# Nanobody design against a Psychrilyobacter HicB family antitoxin

Target, a type II toxin-antitoxin system HicB family antitoxin from Psychrilyobacter: MKNIYIYPAIFSYANDNDDNDDILVEFPNLDGVFTFGTRPKEAYYKAKNCLESYLYRMEERGKIIPEPPKKNDIKLKENQVIEMIKVNMNLVRDEIHNKAV

Starting nanobody, numbered sequentially along the chain: QVQLVETGGGLVQPGGSLRLSCAASGFNFSEYHMGWARQVPGKGLEWVSYISSGKIAVYQDSVKGRFTISRDNAKSTVYLQMNSLKPEDTAVYYCATTKDAVIFDLDFKSWGQGTQVTVSS

Predicted starting complex, target first:
Amino acid sequence: MKNIYIYPAIFSYANDNDDNDDILVEFPNLDGVFTFGTRPKEAYYKAKNCLESYLYRMEERGKIIPEPPKKNDIKLKENQVIEMIKVNMNLVRDEIHNKAV
Amino acid sequence: QVQLVETGGGLVQPGGSLRLSCAASGFNFSEYHMGWARQVPGKGLEWVSYISSGKIAVYQDSVKGRFTISRDNAKSTVYLQMNSLKPEDTAVYYCATTKDAVIFDLDFKSWGQGTQVTVSS
């Protein structure tokens, strides 16, 4: 059972001239997995929580978890930045187990 | 008490256009992310597009450049403008809502009956 997962997340910011501060967060190779935040700090924590939930559910269902892409293989647009999201699944499993008991 | 009502489907020839609407009620629409998914005949359910409460849109690669999602918070309505339609776009289209993250394949839940889109000669 793998304990440490590190996935790149792409943070996309709205147009510079837009009044909107929403940040889209996507995970390359994790199709259909994304979240939105209104501030960079919030978006980062939502990205981490999103990845934790995805990994837990994939493990519980016995599904194959796609490998993260190499950071250097990710092509970013002008309005995008990349952050590496680290998840410790021991902590995630312990949190869920304690609520269930 | 959440209700999502999809309309605007129909039969259209390849290359044609349709505009789907989803009227929402029973929740604070402006605070929620809205989206579309589709049930393709003989295949599973797949996500199509989502729009954040702040109107940032994301699209499945297969529809990017052809479909446009938008929302009108005053009318509690989300739209999907579908252009350059292809036979592979044939599906029942469902509206969906979430407060937080989208983990589509694991968490999708439709609150409406969907609207049929058929692209055929």

All structures and effects on binding described here come from computation rather than experiment.

## Step 1: Tyr50 to Asp, Gly54 to Ile, Asp100 to Gly

This variant ranks far worse than the starting design, which remains the baseline. In the binder's CDR2, Tyr50 rests against target Phe34 and the Gly54 backbone hydrogen-bonds to target Asn20 and Asp22, while Asp100 in CDR3 is peripheral. The variant cannot be placed reliably, so its contacts are unknown. A charge beside Phe34 or a branched side chain in place of glycine could each be costly.

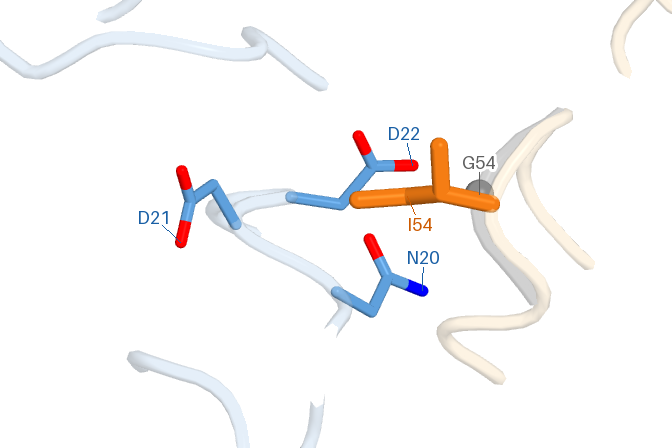
Gly54 to Ile, overlaid on the baseline pose near target Asn20, Asp21 and Asp22, with the old side chain gray, the new one orange and target residues blue. Throughout, dashed lines are the polar contacts of just the one model drawn; the text counts only contacts that most of the models share.

## Step 2: Gly54 to Ser, Phe104 to Leu, Leu106 to Phe, Asp107 to Tyr

Predicted affinity is much lower, and the baseline stands. In the baseline's CDR3, Phe104 lies against target Gly32, Leu106 meets target Arg57, Met58 and Arg61, and Asp107 forms a salt bridge with that same Arg57. Tyrosine cannot supply this charge pair, but with four replacements and no dependable pose, the cause stays open.

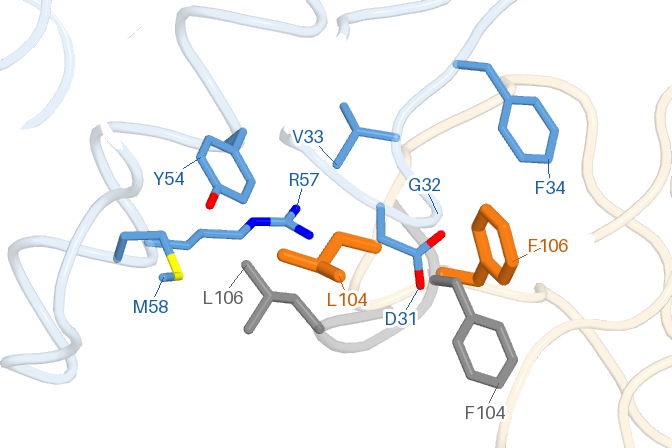
Leu106 to Phe and Phe104 to Leu, overlaid on the baseline pose near target Gly32, Tyr54, Arg57 and Met58.

## Step 3: Ser53 to Gly, Gly54 to Gln, Val58 to Trp

The calculation strongly disfavors these CDR2 replacements, and they are dropped. Binder Ser53 only grazes target Asp22, whereas Val58 sits against target Leu24 and Phe34. The variant's placement is uncertain. Tryptophan may be too large for the valine's site, and binder Gly54 again acquires a side chain.

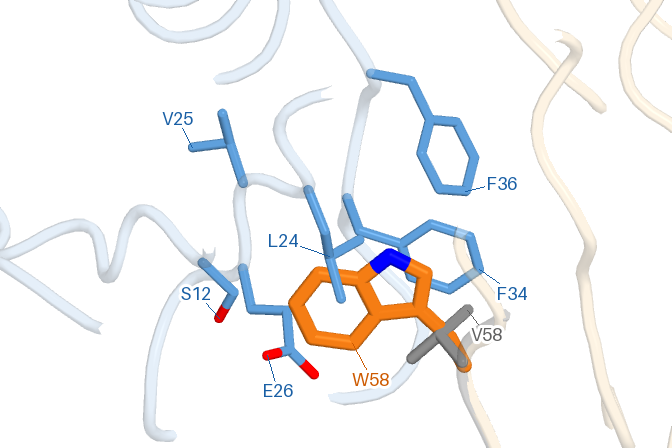
Val58 to Trp, overlaid on the baseline pose near target Leu24, Glu26 and Phe34.

## Step 4: Tyr50 to Gln, Ile56 to Asp, Ile103 to Asn, Leu106 to Val

The result is far inferior by the score, leaving the baseline unchanged. Binder Ile103 had covered Cys50, Ser53 and Tyr54 on a target helix, and Ile56 had touched target Asn20 and Asp22. No reliable complex emerges. Three largely hydrophobic side chains turn polar at once, and the new Asp56 may also be repelled by target Asp22.

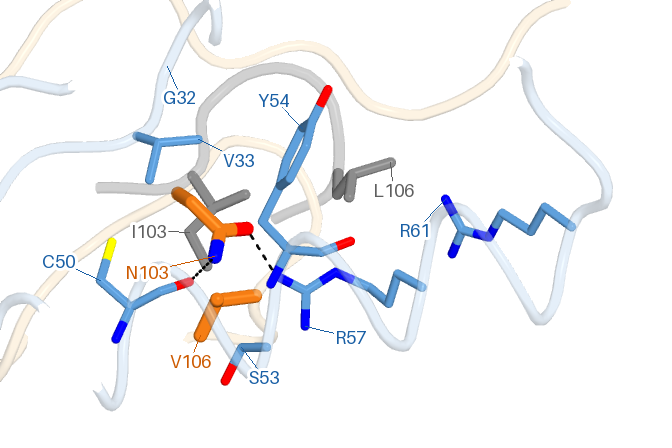
Ile103 to Asn and Leu106 to Val, with target Cys50, Ser53, Tyr54 and Arg57.

## Step 5: Val58 to Arg, Phe104 to Tyr

This pair ranks far below the baseline and is discarded. With the pose uncertain, any explanation is tentative. Arginine brings length and charge to the binder's nonpolar contact with target Leu24 and Phe34, while tyrosine adds a hydroxyl to the ring that lay against target Gly32.

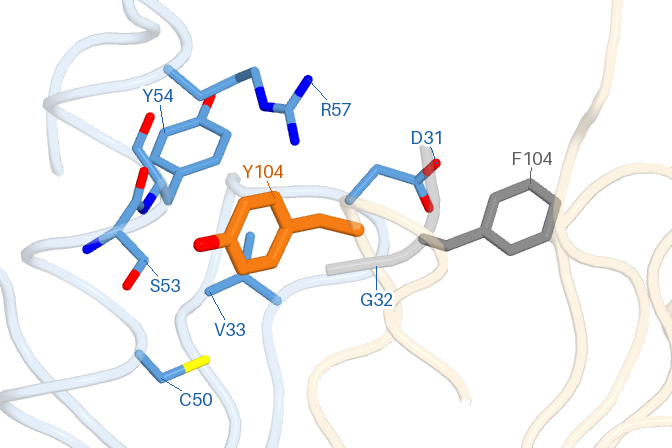
Phe104 to Tyr, with target Asp31, Gly32, Val33 and Tyr54.

## Step 6: Ala101 to Asp, Val102 to Ile, Ile103 to Met, Phe104 to Ile

Predicted affinity is higher, and this CDR3 variant becomes the baseline. Binder Ala101 had touched target Cys50; Asp101 instead forms a salt bridge with target Lys46, makes a backbone hydrogen bond to Thr35 and contacts Phe36.

The loop appears to shift register. Backbone pairing with target Phe34 passes from binder Val102 to Met103, and Ile102 turns to target Asn49 and Cys50. Binder Ile104 gives up the phenylalanine's backbone bond to target Gly32 and lies against Val33, Ser53, Tyr54 and Arg57. Together, the new charge pair and hydrophobic coverage of the helix may outweigh the loss of hydrogen bonds from binder Ser52 and Gly54 to target Asp22.

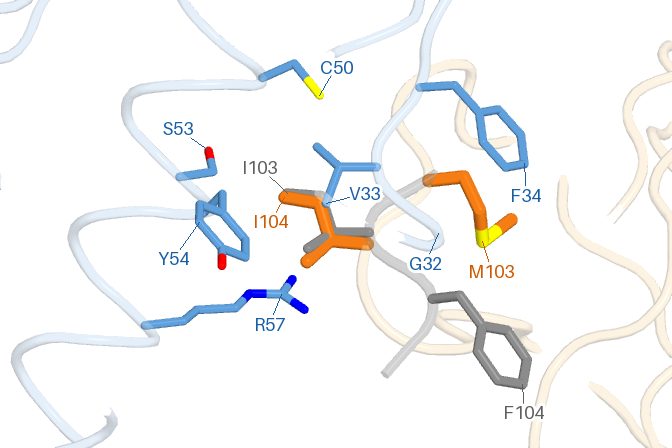
Phe104 to Ile and Ile103 to Met, with target Val33, Phe34, Ser53, Tyr54 and Arg57.

## Step 7: Tyr50 to Phe, Ser52 to Asn, Ile56 to Val

The calculation favors this set, and all three replacements carry forward. Binder Asn52 keeps the serine's contact with target Phe36 and restores a hydrogen bond to Asp22, perhaps through its longer reach. Phe50 meets target Phe34 and Phe36 as the tyrosine did, and the smaller Val56 retains target Leu24 but leaves Asp22. Binder Ile104 also gains a backbone hydrogen bond to target Arg57.

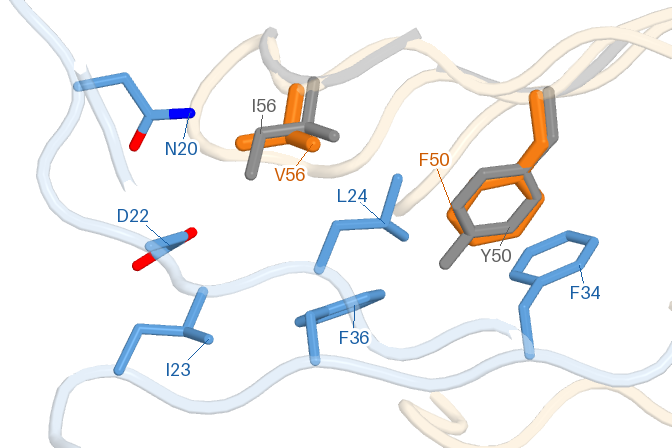
Ile56 to Val and Tyr50 to Phe, with target Asp22, Leu24, Phe34 and Phe36.

## Step 8: Gly54 to Tyr, Asp101 to Glu

The variant ranks far worse, so neither replacement is kept. Binder Tyr54 loses the glycine's backbone hydrogen bond to target Asn20 and merely brushes Asp22. Glu101 preserves the links to target Lys46 and Thr35 but no longer nestles against Lys46 and Phe36, and binder His33 in CDR1 also loses Phe36. Keeping the charge is apparently not enough when the surrounding fit loosens.

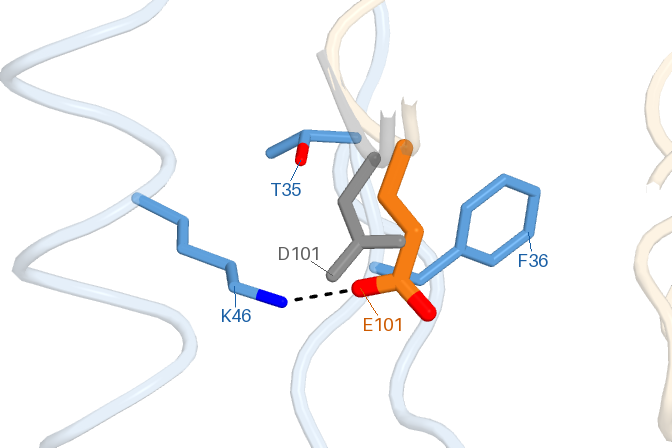
Asp101 to Glu, with target Thr35, Phe36 and Lys46.

## Step 9: Phe50 to Tyr, Ile102 to Phe

By the score this pair is far inferior, and the baseline holds. Binder Tyr50 keeps both target phenylalanines, Phe102 trades target Asn49 for Thr35 while retaining Cys50, and Val58 picks up target Glu26. These modest changes do not explain so large a drop, though a rigid ring at binder position 102 may fit poorly against the helix.

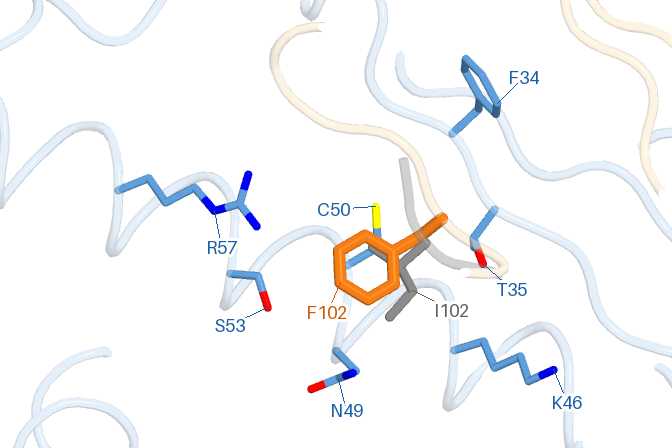
Ile102 to Phe, with target Thr35, Asn49 and Cys50.

## Step 10: Val58 to Asp, Met103 to Leu, Ile104 to Thr

Predicted affinity is far lower, and the set is dropped. The variant has no trustworthy pose. In the baseline, binder Val58 and Met103 both lie against target Phe34, and Ile104 spans target Val33 and the helix from Cys50 to Arg57. Aspartate and threonine plausibly remove too much nonpolar surface, and the effect of leucine cannot be separated from theirs.

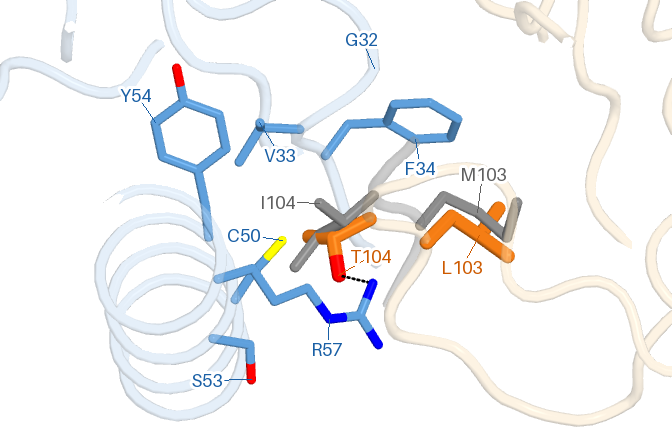
Ile104 to Thr and Met103 to Leu, with target Val33, Phe34, Ser53 and Tyr54.

## Step 11: His33 to Phe, Asn52 to Val

These replacements are strongly disfavored by the calculation and are not retained. Binder His33 had leaned on target Phe36, whereas Phe33 finds no lasting contact. Val52 still meets Phe36, but its side chain cannot hydrogen-bond to target Asp22, and the bond from binder Gly54 to target Asn20 disappears too. This edge of the site seems to need polar partners.

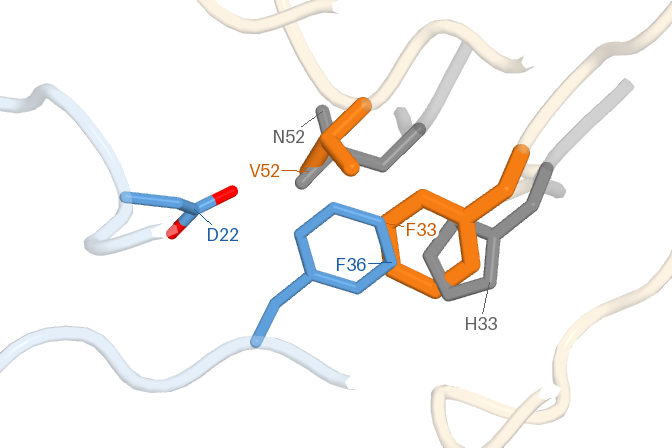
Asn52 to Val and His33 to Phe, with target Asp22 and Phe36.

## Step 12: Asp105 to Asn, Leu106 to Gly

This CDR3 pair ranks better and becomes the baseline. Binder position 105 exchanges a salt bridge with target Arg61 for a backbone-to-backbone hydrogen bond with target Gly32. Position 106 has no persistent contact before or after, so glycine may help by letting the loop bend. The gain comes even though binder framework Asp61 now lies near the like-charged target Asp31.

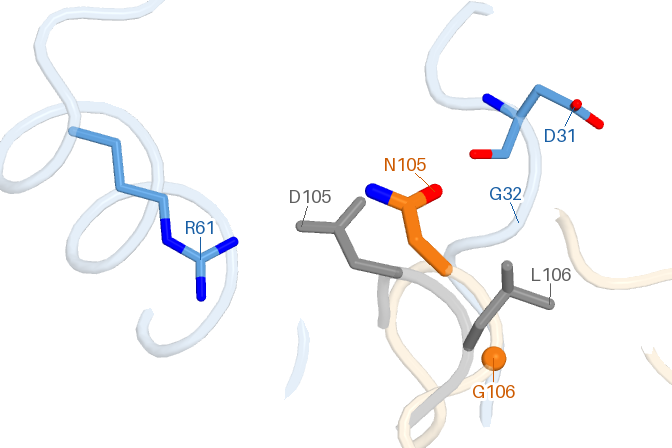
Asp105 to Asn and Leu106 to Gly, with target Asp31, Gly32 and Arg61.

## Step 13: Phe50 to Leu, Ile102 to Leu

Predicted affinity is lower, so the baseline stays. Binder Leu50 still reaches target Phe34 and Phe36, while Leu102 keeps target Cys50 but moves from Asn49 toward Thr35 and Lys46. Binder His33 and Asp101 lose target Phe36, and Asp101 fits less closely against Lys46. New contacts from binder Val56 to target Phe36 and Val58 to Glu26 apparently do not compensate, suggesting that shape matters as well as hydrophobicity.

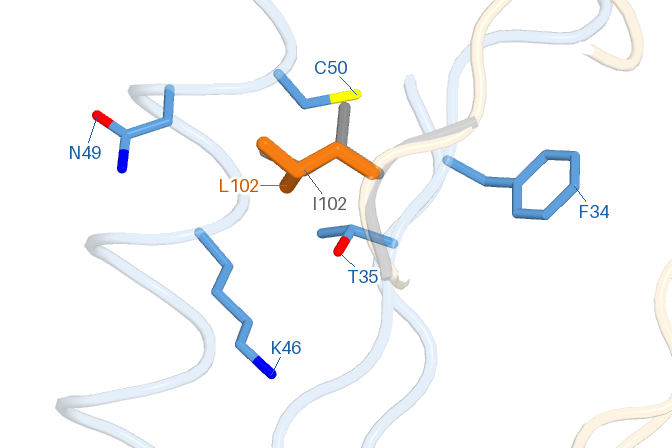
Ile102 to Leu, with target Thr35, Lys46, Asn49 and Cys50.

## Step 14: Asn52 to Gly, Asp107 to His

The variant is inferior by the score and is set aside. Binder Gly52 loses the hydrogen bond to target Asp22 and the contact with Phe36, and His107 only skims target Arg57, where aspartate had formed a salt bridge. Binder Gly54 gains backbone pairing with target Asp21, and Val56 reaches Asn20 and Asp22, but these seem insufficient to replace two polar anchors.

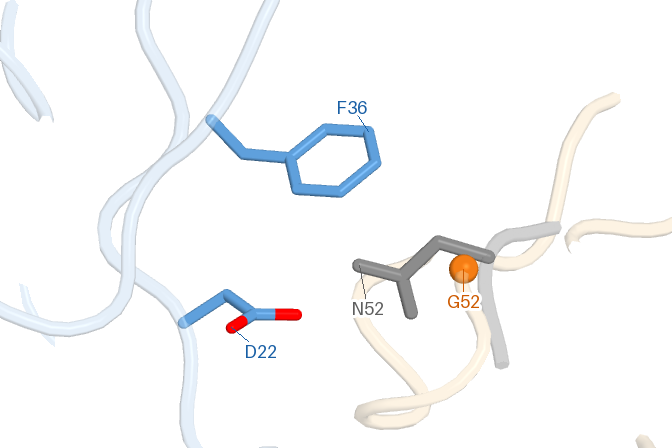
Asn52 to Gly, with target Asp22 and Phe36.

## Step 15: Asn52 to Phe, Lys55 to His, Val56 to Gln

This CDR2 set ranks far worse and is not adopted. Binder Phe52 spreads over target Leu24, Phe34, Thr35 and Phe36 but forfeits the hydrogen bond to Asp22. Binder Phe50 loses Phe36, possibly crowded out by the new ring. Gln56 keeps target Leu24 and bonds to the Asp22 backbone, while His55, like the lysine, hardly reaches target Asn20.

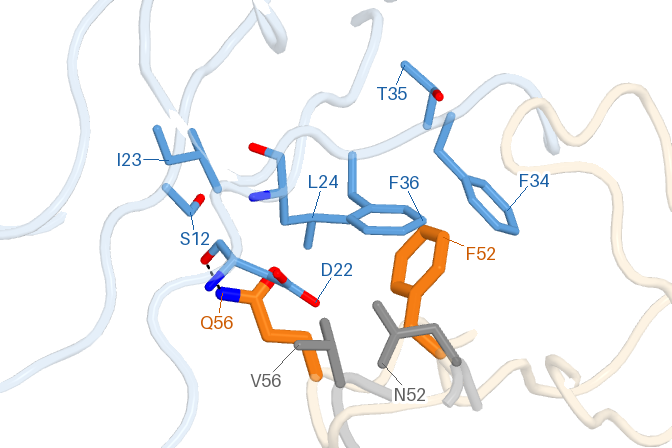
Asn52 to Phe and Val56 to Gln, with target Asp22, Leu24, Phe34 and Phe36.

## Step 16: Ala57 to Thr, Asn105 to His

The calculation favors this pair, which becomes the baseline. Binder His105 keeps the backbone pairing with target Gly32, adds a hydrogen bond to the Asp31 backbone and settles against Gly32 and Tyr54. A polar ring seems well suited to this mix of backbone and aromatic surface. In CDR2, Thr57 just reaches target Leu24, where alanine had no stable contact. Binder Lys55 also gains a salt bridge with target Asp21 and Val56 touches Asp22, so either loop could contribute.

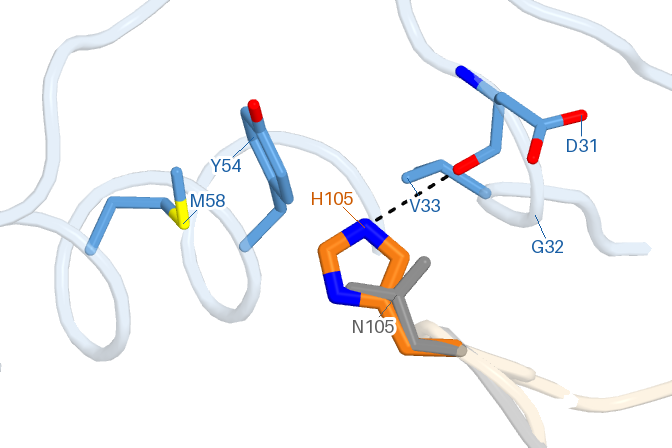
Asn105 to His, with target Asp31, Gly32 and Tyr54.

## Step 17: His33 to Val, Lys55 to Arg

Predicted affinity is much lower, and the baseline is retained. Binder Val33 loses the histidine's contact with target Phe36. Binder Lys55 had formed salt bridges with Asp16, Asp18 and Asp21 in an acidic target loop, whereas Arg55 pairs only with Asp19. Either loss could account for the drop.

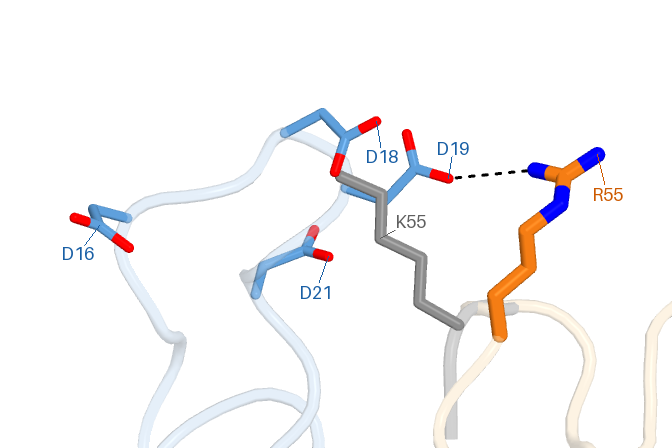
Lys55 to Arg, with target Asp16, Asp18, Asp19 and Asp21.

## The resulting design and what the predictions favor

The best design combines steps 6, 7, 12 and 16. It ranks far better than the start, and its interface is predicted with confidence.

Final sequence: QVQLVETGGGLVQPGGSLRLSCAASGFNFSEYHMGWARQVPGKGLEWVSFINSGKVTVYQDSVKGRFTISRDNAKSTVYLQMNSLKPEDTAVYYCATTKDDIMIHGDFKSWGQGTQVTVSS

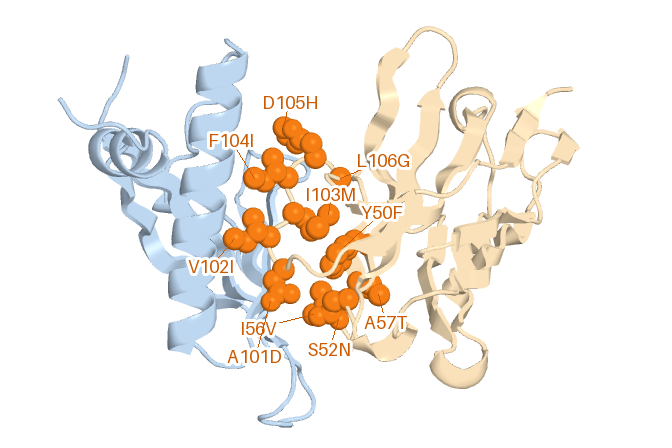
The final complex, with the target pale blue, the binder pale orange and side chains that differ from the start as orange spheres.

Every step changes several residues, so the preferences at single positions are inferences. The predictions favor a hydrophobic center over target Leu24, Phe34 and Phe36, formed by the binder's framework Trp47, aromatic Phe50 and compact Val56 and Val58, with His33 alongside. In CDR3, Met103 pairs with the target Phe34 backbone, and aliphatic Ile102 and Ile104 cover the target helix.

Around this center, the calculation favors matched polar partners: binder Asn52 for target Asp22, Lys55 for the acidic loop, Asp101 for Lys46, Asp107 for Arg57, and His105 for the Asp31 and Gly32 backbone.

The predictions argue against replacing binder Gly54 or His33, putting bulk or charge at position 58, removing the hydrogen-bonding side chain at 52, or making the CDR3 hydrophobic contacts polar. Even conservative replacements, such as Asp101 to Glu, Ile102 to Leu and Lys55 to Arg, appear in variants that rank worse, so side-chain length and shape deserve as much care as charge.